Side-chain replacements in a minibinder against a DUF3990 protein

The target is a DUF3990 domain-containing protein from Eubacteriales.

Target sequence: MKNLYHGTIYLFDEINVSEGRGYKDFGKGFYATAIPAHAERIAIRNKHIAERKREHMIKTQHIKLNPIIAYRYNLIFNEQIDGLSVKVFDKADSEWLRFIVSNRKVKTSAHEFDIVIGPTADAETTAIINDYYDELEAQNYSEEICQKVISELKPENLPKQYFFRTEKAIKTLSFDTIKRQVIG

Starting binder, the first template: NQRLLDQYYDLAEAFFKAIKGTDQFEFLQEFRQSASAFESFIEEGKIEDAQEVLEELEDIYFEFKEEFLN

Modelled complex:
Amino acid sequence: MKNLYHGTIYLFDEINVSEGRGYKDFGKGFYATAIPAHAERIAIRNKHIAERKREHMIKTQHIKLNPIIAYRYNLIFNEQIDGLSVKVFDKADSEWLRFIVSNRKVKTSAHEFDIVIGPTADAETTAIINDYYDELEAQNYSEEICQKVISELKPENLPKQYFFRTEKAIKTLSFDTIKRQVIG
Amino acid sequence: NQRLLDQYYDLAEAFFKAIKGTDQFEFLQEFRQSASAFESFIEEGKIEDAQEVLEELEDIYFEFKEEFLN
């Protein structure tokens, strides 16, 4: 059993694969972290972005909306994952880089793993990778260009996330005694 | 900041060119809302928030392309 956390602005009572847009590092699904502060930062960032986006709508439509609230959900991961396909990236290396780029280009997932565990790109890392997309494509993701891109990243600082793609994977998760907490 | 702005302008040009003449009003509205948020964060120097919104803008464009251009 391992404690995991999920930061969001949405209320839910059942753990489900994400209904989000996709195009993410490990694909479309449910993301969690072992670091409470990481989940809280994600929730607060999502709150700030949502507030900014609706300021545009408020100004153009002259409406008042309820406050957006940031939550941290508290989860328990059953680590008895026999019968599931799991991919683990110990570090942000060339294999990892090719993997996240391929998943960011598709709505769902460019892989068939039930669970993926590894570092996820932060905003600065994403900007660097985006800056290199044309060169990566031109060199067909060769080890040389991948290593060049990685040398510009600070991969030791990237937070690890647990990604759950399938309903089988979701069944390894349950809520802790205190399901969720208001962060802001 | 110039790196983010260059990426944003390229993306916005591509999106508006692709959606021109279509009736995909919901994609256009969603893109415009996020674009306004991006520009606001840039003006305030909130670079991490701006980058996150730029990723959302990219996702909107990729979904539009996947559904309506291929």
């Amino acid at each position: 059993m391992k404690n995991l956390y999920h930061g969001t602005i949405y209320l839910f009572d059942e753990i489900n694969v994400s209904e989000g847009r996709g195009y993410k590092d490990f694909g479309k699904g449910f993301y969690a972290t072992a670091i409470p502060a990481h989940a809280e930062r994600i929730a607060i960032r999502n709150k700030h972005i949502a507030e900014r986006k609706r300021e545009h709508m408020i100004k153009t439509q002259h409406i008042k909306l309820n406050p957006i609230i940031a939550y941290r959900y508290n989860l328990i991961f059953n680590e008895q994952i026999d019968g599931l396909s799991v991919k683990v990236f110990d570090k942000a290396d060339s294999e990892w880089l090719r993997f996240i780029v391929s998943n960011r280009k598709v709505k769902t997932s460019a892989h068939e793993f039930d669970i993926v565990i590894g570092p996820t790109a932060d905003a600065e890392t994403t900007a660097i990778i985006n800056d290199y997309y044309d060169e990566l494509e031109a060199q067909n993701y060769s080890e040389e260009i991948c290593q060049k891109v990685i040398s510009e990243l600070k991969p030791e600082n990237l937070p690890k996330q647990y990604f759950f793609r399938t309903e089988k994977a979701i069944k390894t998760l349950s809520f802790d005694t205190i399901k969720r907490q208001v962060i802001g | 900041n110039q790196r983010l702005l260059d990426q944003y302008y390229d993306l916005a040009e591509a999106f508006f060119k692709a959606i021109k003449g279509t009736d995909q009003f919901e994609f256009l509205q969603e893109f415009r809302q996020s674009a306004s948020a991006f520009e606001s964060f840039i003006e305030e120097g909130k670079i991490e928030d701006a980058q996150e919104v730029l990723e959302e803008l990219e996702d909107i464009y990729f979904e539009f392309k996947e559904e309506f251009l291929n």

All structures and changes in binding described here are computed predictions, unconfirmed by measurement.

Is the binder with Arg3Lys + Gln33Asn + Phe62Trp predicted to bind less or more avidly than the template? Arg3 touches target Ala127 and forms a salt bridge with Asp131, Gln33 rests on target His56, and Phe62 on target Tyr23.

Far less avidly, by prediction, so the template stays. The design cannot be placed reliably on the target, which leaves the cause unclear even though each replacement is conservative.

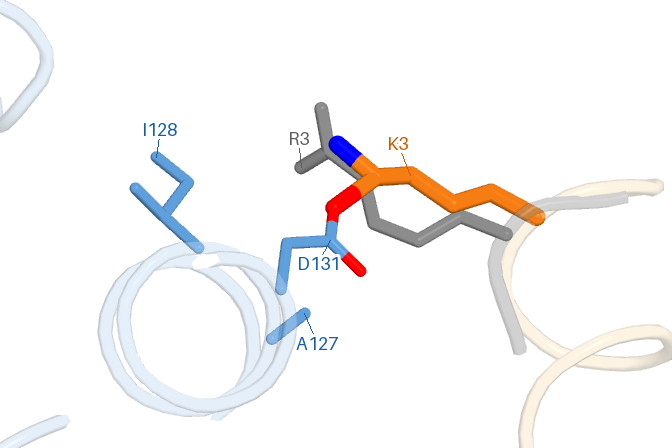
Arg3Lys beside target Ala127, Ile128 and Asp131, with the old side chain gray, the new one orange and target residues blue. These views use one predicted model apiece and draw its polar contacts as dashes; some don't hold up in repeat predictions, and the text doesn't count them.

Is Phe41Tyr + Asp59Ser + Glu66Pro expected to enhance or reduce affinity? Phe41 lies against target Ile49 and Arg52, Asp59 touches target Arg21 and Tyr23 and pairs with Lys24, and Glu66 hydrogen-bonds to target Tyr23.

It is expected to reduce affinity and is dropped. No dependable binding arrangement emerges. Proline may disturb the binder's third helix, though either other replacement could contribute.

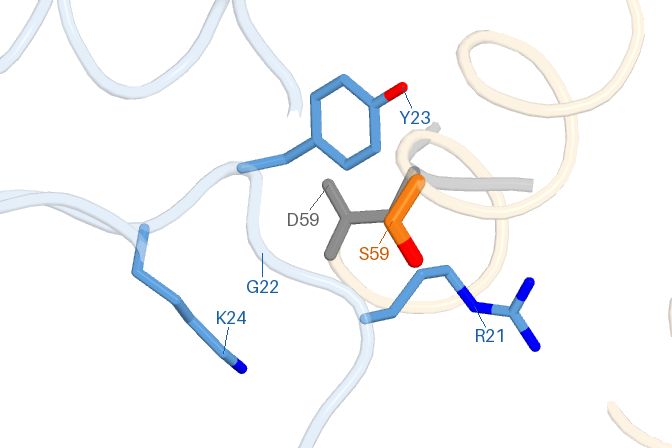
Asp59Ser with target Arg21, Tyr23 and Lys24.

Is predicted binding enhanced by Glu63Asp + Glu66Asp? Glu63 forms salt bridges with target Arg21 and Lys107, and both glutamates contact target Tyr23.

No, it is essentially unaltered in the model, and the template stands. Asp63 keeps the Lys107 bridge and hydrogen-bonds to Tyr23, which Asp66 hardly reaches. The new bond may offset the loss of the Arg21 bridge and of those from binder Asp59 and Glu67 to target Lys24 and Lys107.

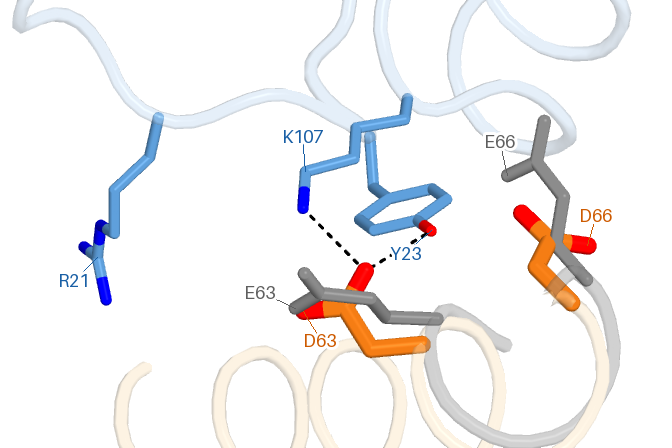
Glu63Asp + Glu66Asp with target Arg21, Tyr23 and Lys107.

Does Ala12Ser + Ser36Lys + Glu66Asp help or harm predicted binding? Ala12, in the first helix, has no lasting target contact. Ser36, in the second, grazes target His56, and Glu66 hydrogen-bonds to target Tyr23.

It is predicted to help, and this design becomes the template. The replaced positions keep much the same contacts, so these do not explain the gain. The effect may be indirect, since binder Gln33 now lies against target Lys53 and hydrogen-bonds to its backbone.

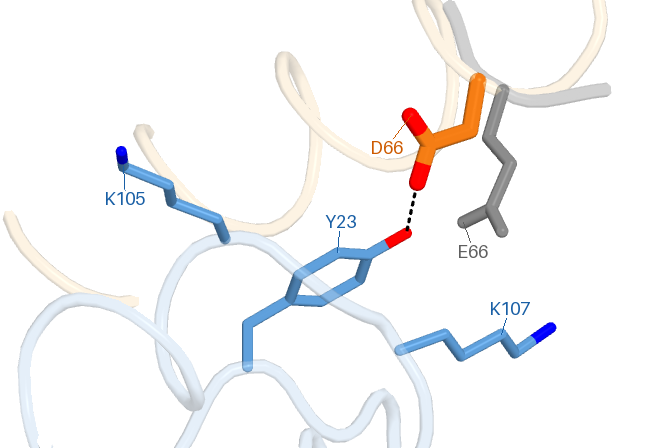
Glu66Asp with target Tyr23, Lys105 and Lys107.

How does the Ala37Ile + Leu54Phe + Glu55Asn design bind in the model, compared with the template? Ala37 sits against target Arg52 and Lys53. In the third helix, Leu54 has no steady partner and Glu55 hydrogen-bonds to target Thr126.

It is predicted to bind more weakly and is set aside. Ile37 finds no new partner, Phe54 only brushes target Asn130, and Asn55 loses the Thr126 bond. Binder Gln7 gains a hydrogen bond to Asn130 while Glu58 loses one. The added bulk may unsettle neighboring contacts.

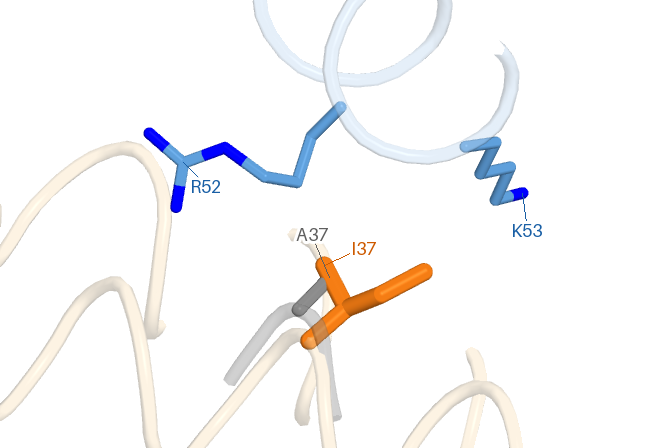
Ala37Ile with target Arg52 and Lys53.

What does Lys46Met + Asp49Glu do to predicted affinity? Lys46, in the loop before the third helix, holds its positive charge near target Arg52, while Asp49 scarcely reaches target Arg45 and Ile49.

It raises predicted affinity, giving a new template. Met46 settles against target His48. Glu49 hydrogen-bonds to that histidine and lies against Arg45 and Ile49, and binder Phe41 also gains contact with His48. Relief of charge repulsion and the longer reach of glutamate are both plausible causes, which this design cannot separate.

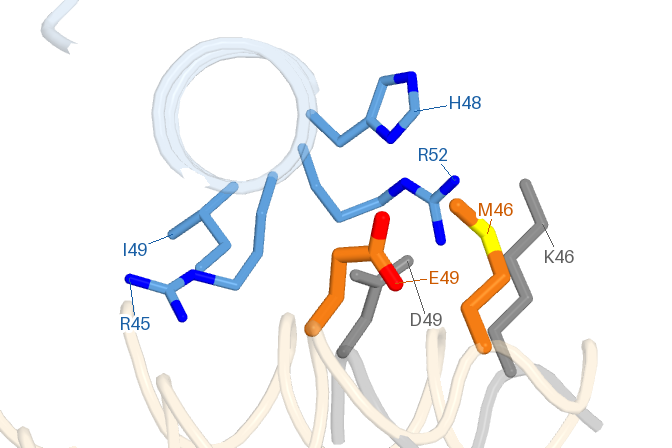
Lys46Met + Asp49Glu with target Arg45, His48, Ile49 and Arg52.

Is predicted binding enhanced by Met46Tyr + Glu48Asp + Glu49Leu? Met46 touches target His48, Glu48 skims target Arg45, and Glu49 contacts both of these and target Ile49.

No, it is predicted to diminish, and the template is kept. Leu49 touches the same residues, but its side chain cannot hydrogen-bond, and binder Tyr46 and Phe41 no longer rest on His48. Looser contact around that histidine is the likely cost.

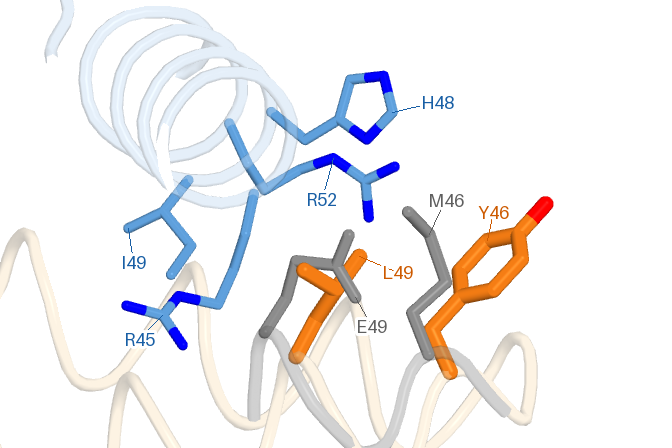
Met46Tyr + Glu49Leu with target Arg45, His48, Ile49 and Arg52.

Does Ser40Thr + Glu56Lys help or harm predicted binding? Ser40, in the second helix, hydrogen-bonds to target Arg52, and Glu56, in the third, forms a salt bridge with target Lys53.

It harms predicted binding greatly and is discarded. The modelled complex is too uncertain to show contacts. Lys56 would plausibly turn attraction to Lys53 into repulsion, although threonine's share is unknown.

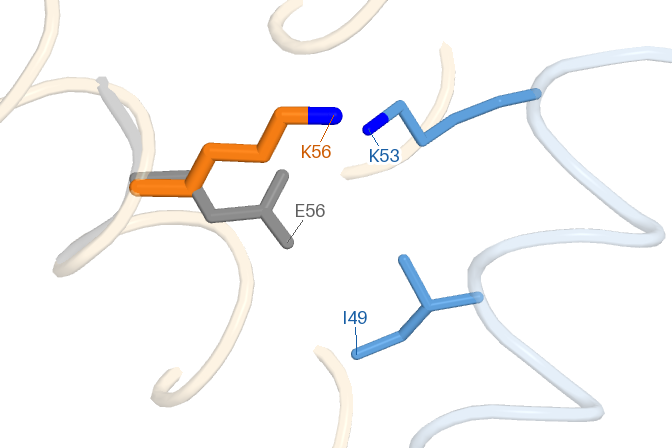
Glu56Lys laid onto the template's pose, with target Ile49 and Lys53.

How does the Arg3Met + Glu63Trp design bind in the model, compared with the template? Arg3 touches target Ala127 and Ile128 and pairs with Asp131, while Glu63 pairs with target Arg21 and Lys107.

It is predicted to bind more weakly, so the template remains. Met3 still touches Ala127 and Ile128, and Trp63 leans on Lys107, but neither can form a salt bridge. Packing apparently fails to replace charge pairing, even with a new bridge from binder Asp59 to Arg21.

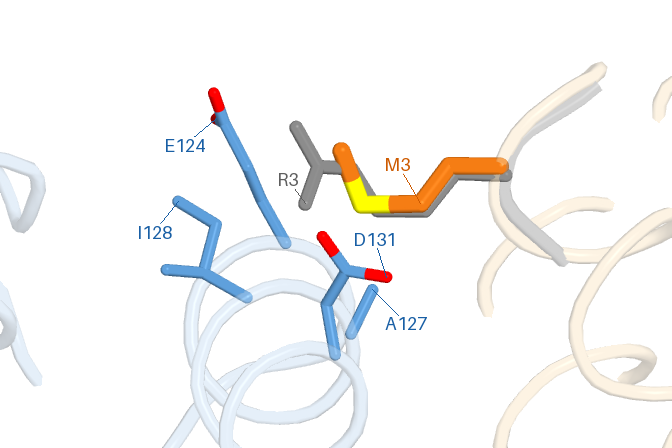
Arg3Met with target Ala127, Ile128 and Asp131.

What does Gln7Ser + Gln33Glu + Glu49Ser do to predicted affinity? All three original residues make hydrogen bonds to the target: Gln7 to Asp131 and the Ala127 backbone, Gln33 to the Lys53 backbone, and Glu49 to His48.

It lowers predicted affinity sharply and is not kept. Ser7 has no stable contact, Glu33 and Ser49 only graze the target, and binder Phe41 and Met46 lose their hold on His48. The serines are probably too short, and losses on all three helices may add up.

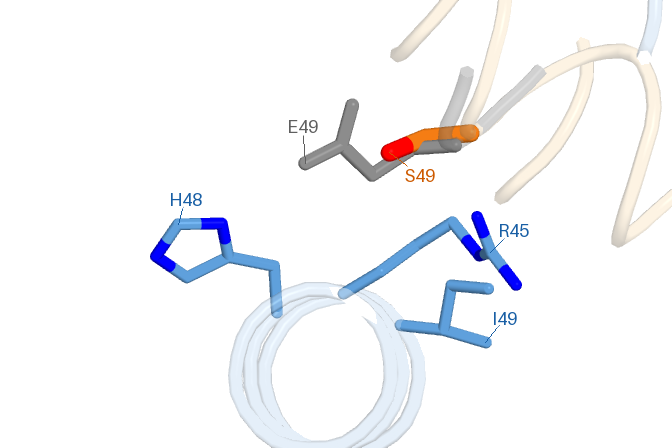
Glu49Ser with target Arg45, His48 and Ile49.

Is the Glu48Leu + Glu56Ala + Glu63Lys design predicted to bind less or more avidly than the template? Glu48 brushes target Arg45, Glu56 pairs with target Lys53, and Glu63 with target Arg21 and Lys107.

Far less avidly, by prediction, and the template holds. No trustworthy placement is found. Removing three acids and adding a lysine probably suits this positively charged surface poorly.

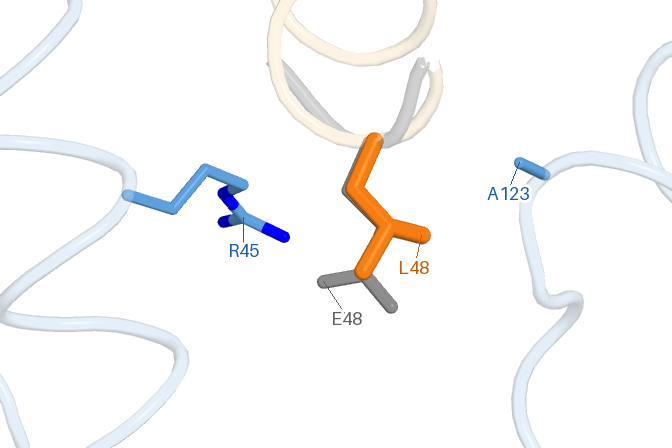
Glu48Leu laid onto the template's pose, with target Arg45 and Ala123.

Is Glu56Lys + Glu63Ala expected to enhance or reduce affinity? Between them, these third-helix glutamates form salt bridges with target Lys53, Arg21 and Lys107.

It is expected to reduce affinity greatly and is dropped. Its position on the target is unresolved, but lost charge pairing is a reasonable inference, perhaps compounded by repulsion from Lys53.

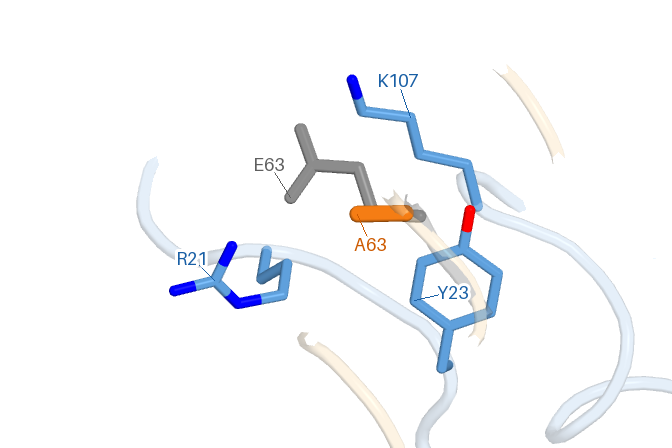
Glu63Ala laid onto the template's pose, with target Arg21, Tyr23 and Lys107.

Is predicted binding enhanced by Lys36Tyr + Glu52Gln + Phe62Glu? Lys36 grazes target His56, Glu52 pairs with target Arg45 and touches Ile49, and Phe62 rests on target Tyr23.

No, it is predicted to be much diminished, leaving the template in place. The model gives no reliable contacts. Loss of the charge at binder position 52 or the aromatic ring at 62 could be responsible.

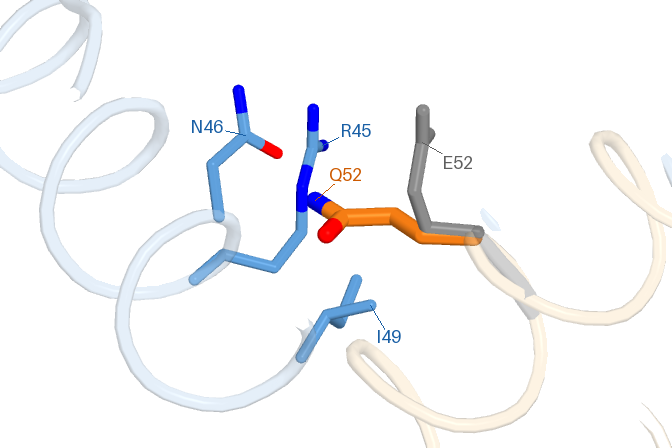
Glu52Gln laid onto the template's pose, with target Arg45, Asn46 and Ile49.

Does Asp59Gly + Glu63Asp help or harm predicted binding? Asp59 lies against target Arg21 and Tyr23, and Glu63, one helical turn along, pairs with target Arg21 and Lys107.

It is predicted to help, and the design becomes the template. Gly59 makes little contact, while Asp63 keeps both bridges, fits against Arg21 and Tyr23, and hydrogen-bonds to the tyrosine. Glycine may make room for the shorter acid to approach. Glu63Asp gives no predicted gain in its earlier pairing with Glu66Asp, so context seems to matter.

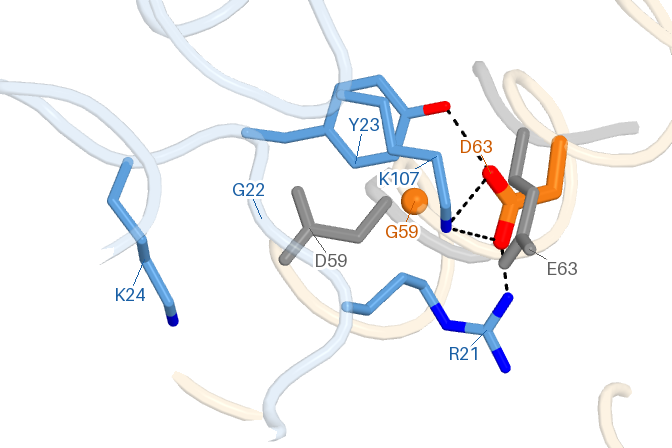
Asp59Gly + Glu63Asp with target Arg21, Tyr23, Lys24 and Lys107.

How does the Phe41Asp + Asp63Phe design bind in the model, compared with the template? Phe41 covers target His48, Ile49 and Arg52, and Asp63 engages target Arg21, Tyr23 and Lys107.

It is predicted to bind far more weakly and is discarded. No convincing complex emerges. The exchange probably mismatches both sites, putting a charge where a ring packs and a ring where a charge pairs.

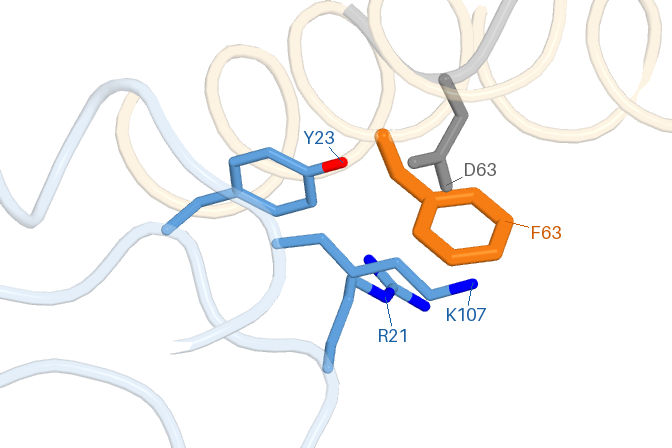
Asp63Phe with target Arg21, Tyr23 and Lys107.

What does Phe41Tyr + Glu44Tyr + Glu48Gln do to predicted affinity? Phe41 sits on target His48, Ile49 and Arg52, Glu44 pairs with that arginine, and Glu48 skims target Arg45 and Ala123.

It lowers predicted affinity steeply, and the template stays. The binding geometry is uncertain. Two negative charges disappear, and the hydroxyl added at position 41 may fit poorly, but neither cause is isolated.

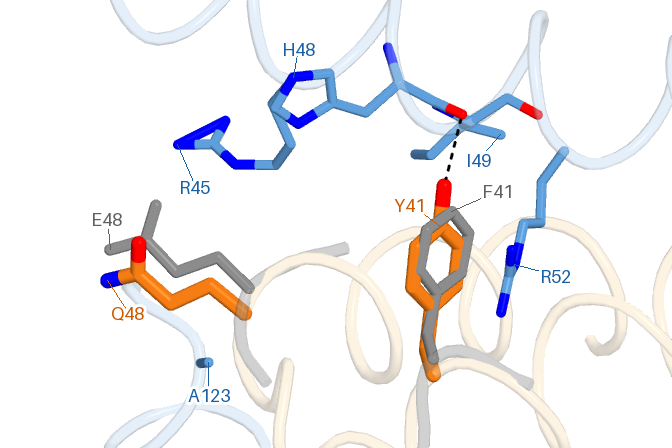
Phe41Tyr + Glu48Gln with target Arg45, His48, Ile49, Arg52 and Ala123.

Is the Ser34Asn + Ser40Glu design predicted to bind less or more avidly than the template? In the second helix, Ser34 just reaches target Lys53 and Ser40 hydrogen-bonds to target Arg52.

About equally avidly, by prediction, so it is not adopted. Asn34 hydrogen-bonds to Lys53 and Glu40 forms a salt bridge with Arg52. However, binder Glu56 switches from Lys53 to target Arg21, and binder Phe41 leaves target His48, so gains and losses may cancel.

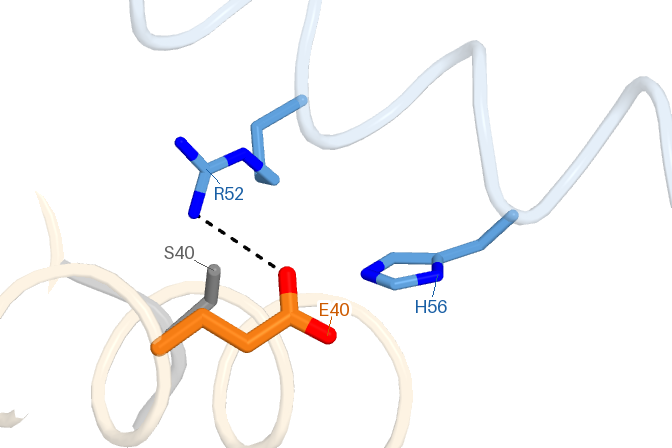
Ser40Glu with target Arg52 and His56.

Is Gln7Asn + Asp10Lys expected to enhance or reduce affinity? In the first helix, Gln7 touches target Asn130 and hydrogen-bonds to Asp131 and the Ala127 backbone, while Asp10 has no regular partner.

It is expected to do neither, and the template is unchanged. The shorter Asn7 loses those bonds, but Lys10 pairs with target Asp134 and binder Arg3 with target Glu152, which may compensate.

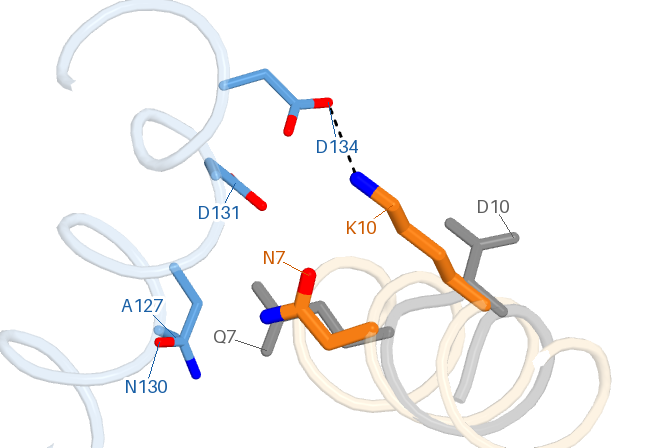
Gln7Asn + Asp10Lys with target Ala127, Asn130, Asp131 and Asp134.

The best design overall carries Ala12Ser + Ser36Lys + Lys46Met + Asp49Glu + Asp59Gly + Glu63Asp + Glu66Asp. It is predicted to bind far better than the starting binder, and its interface is modelled with confidence.

Final sequence: NQRLLDQYYDLSEAFFKAIKGTDQFEFLQEFRQSAKAFESFIEEGMIEEAQEVLEELEGIYFDFKDEFLN

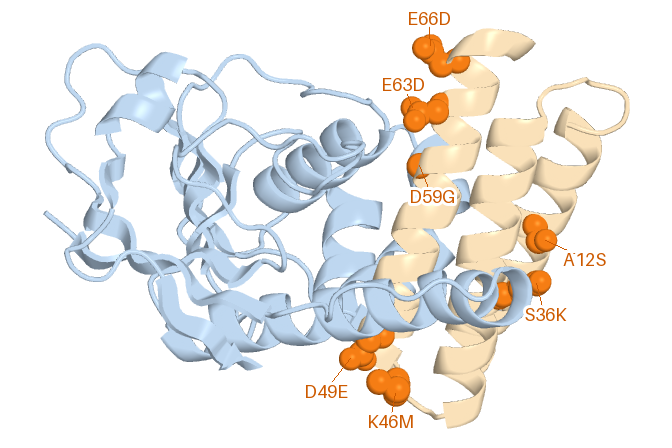
The whole final complex, with the target pale blue, the binder pale orange and side chains that differ from the start as orange spheres.

The predictions favor a binder that meets this target's positive charges with acids: Glu30 for target Arg21, Glu44 for Arg52, Glu52 for Lys24 and Arg45, Glu56 for Lys53, and Asp63 for Arg21 and Lys107. Around target His48 and Ile49, they favor nonpolar packing from binder Phe41, Met46 and Val53, with Glu49 long enough to hydrogen-bond to the histidine. Target Tyr23 is served by binder Phe62 and Asp63, with glycine accepted nearby at 59. Binder Arg3 pairs with target Asp131, while binder Gln7, Gln33 and Ser40 supply hydrogen bonds, of which those from 7 and 40 appear exchangeable for other polar contacts.

The predictions disfavor designs that remove or reverse the charge at binder positions 56 or 63, replace Arg3, Phe41 or Phe62, or give up the contacts around target His48. Because every design combines replacements, these preferences are inferences, best supported where different combinations agree.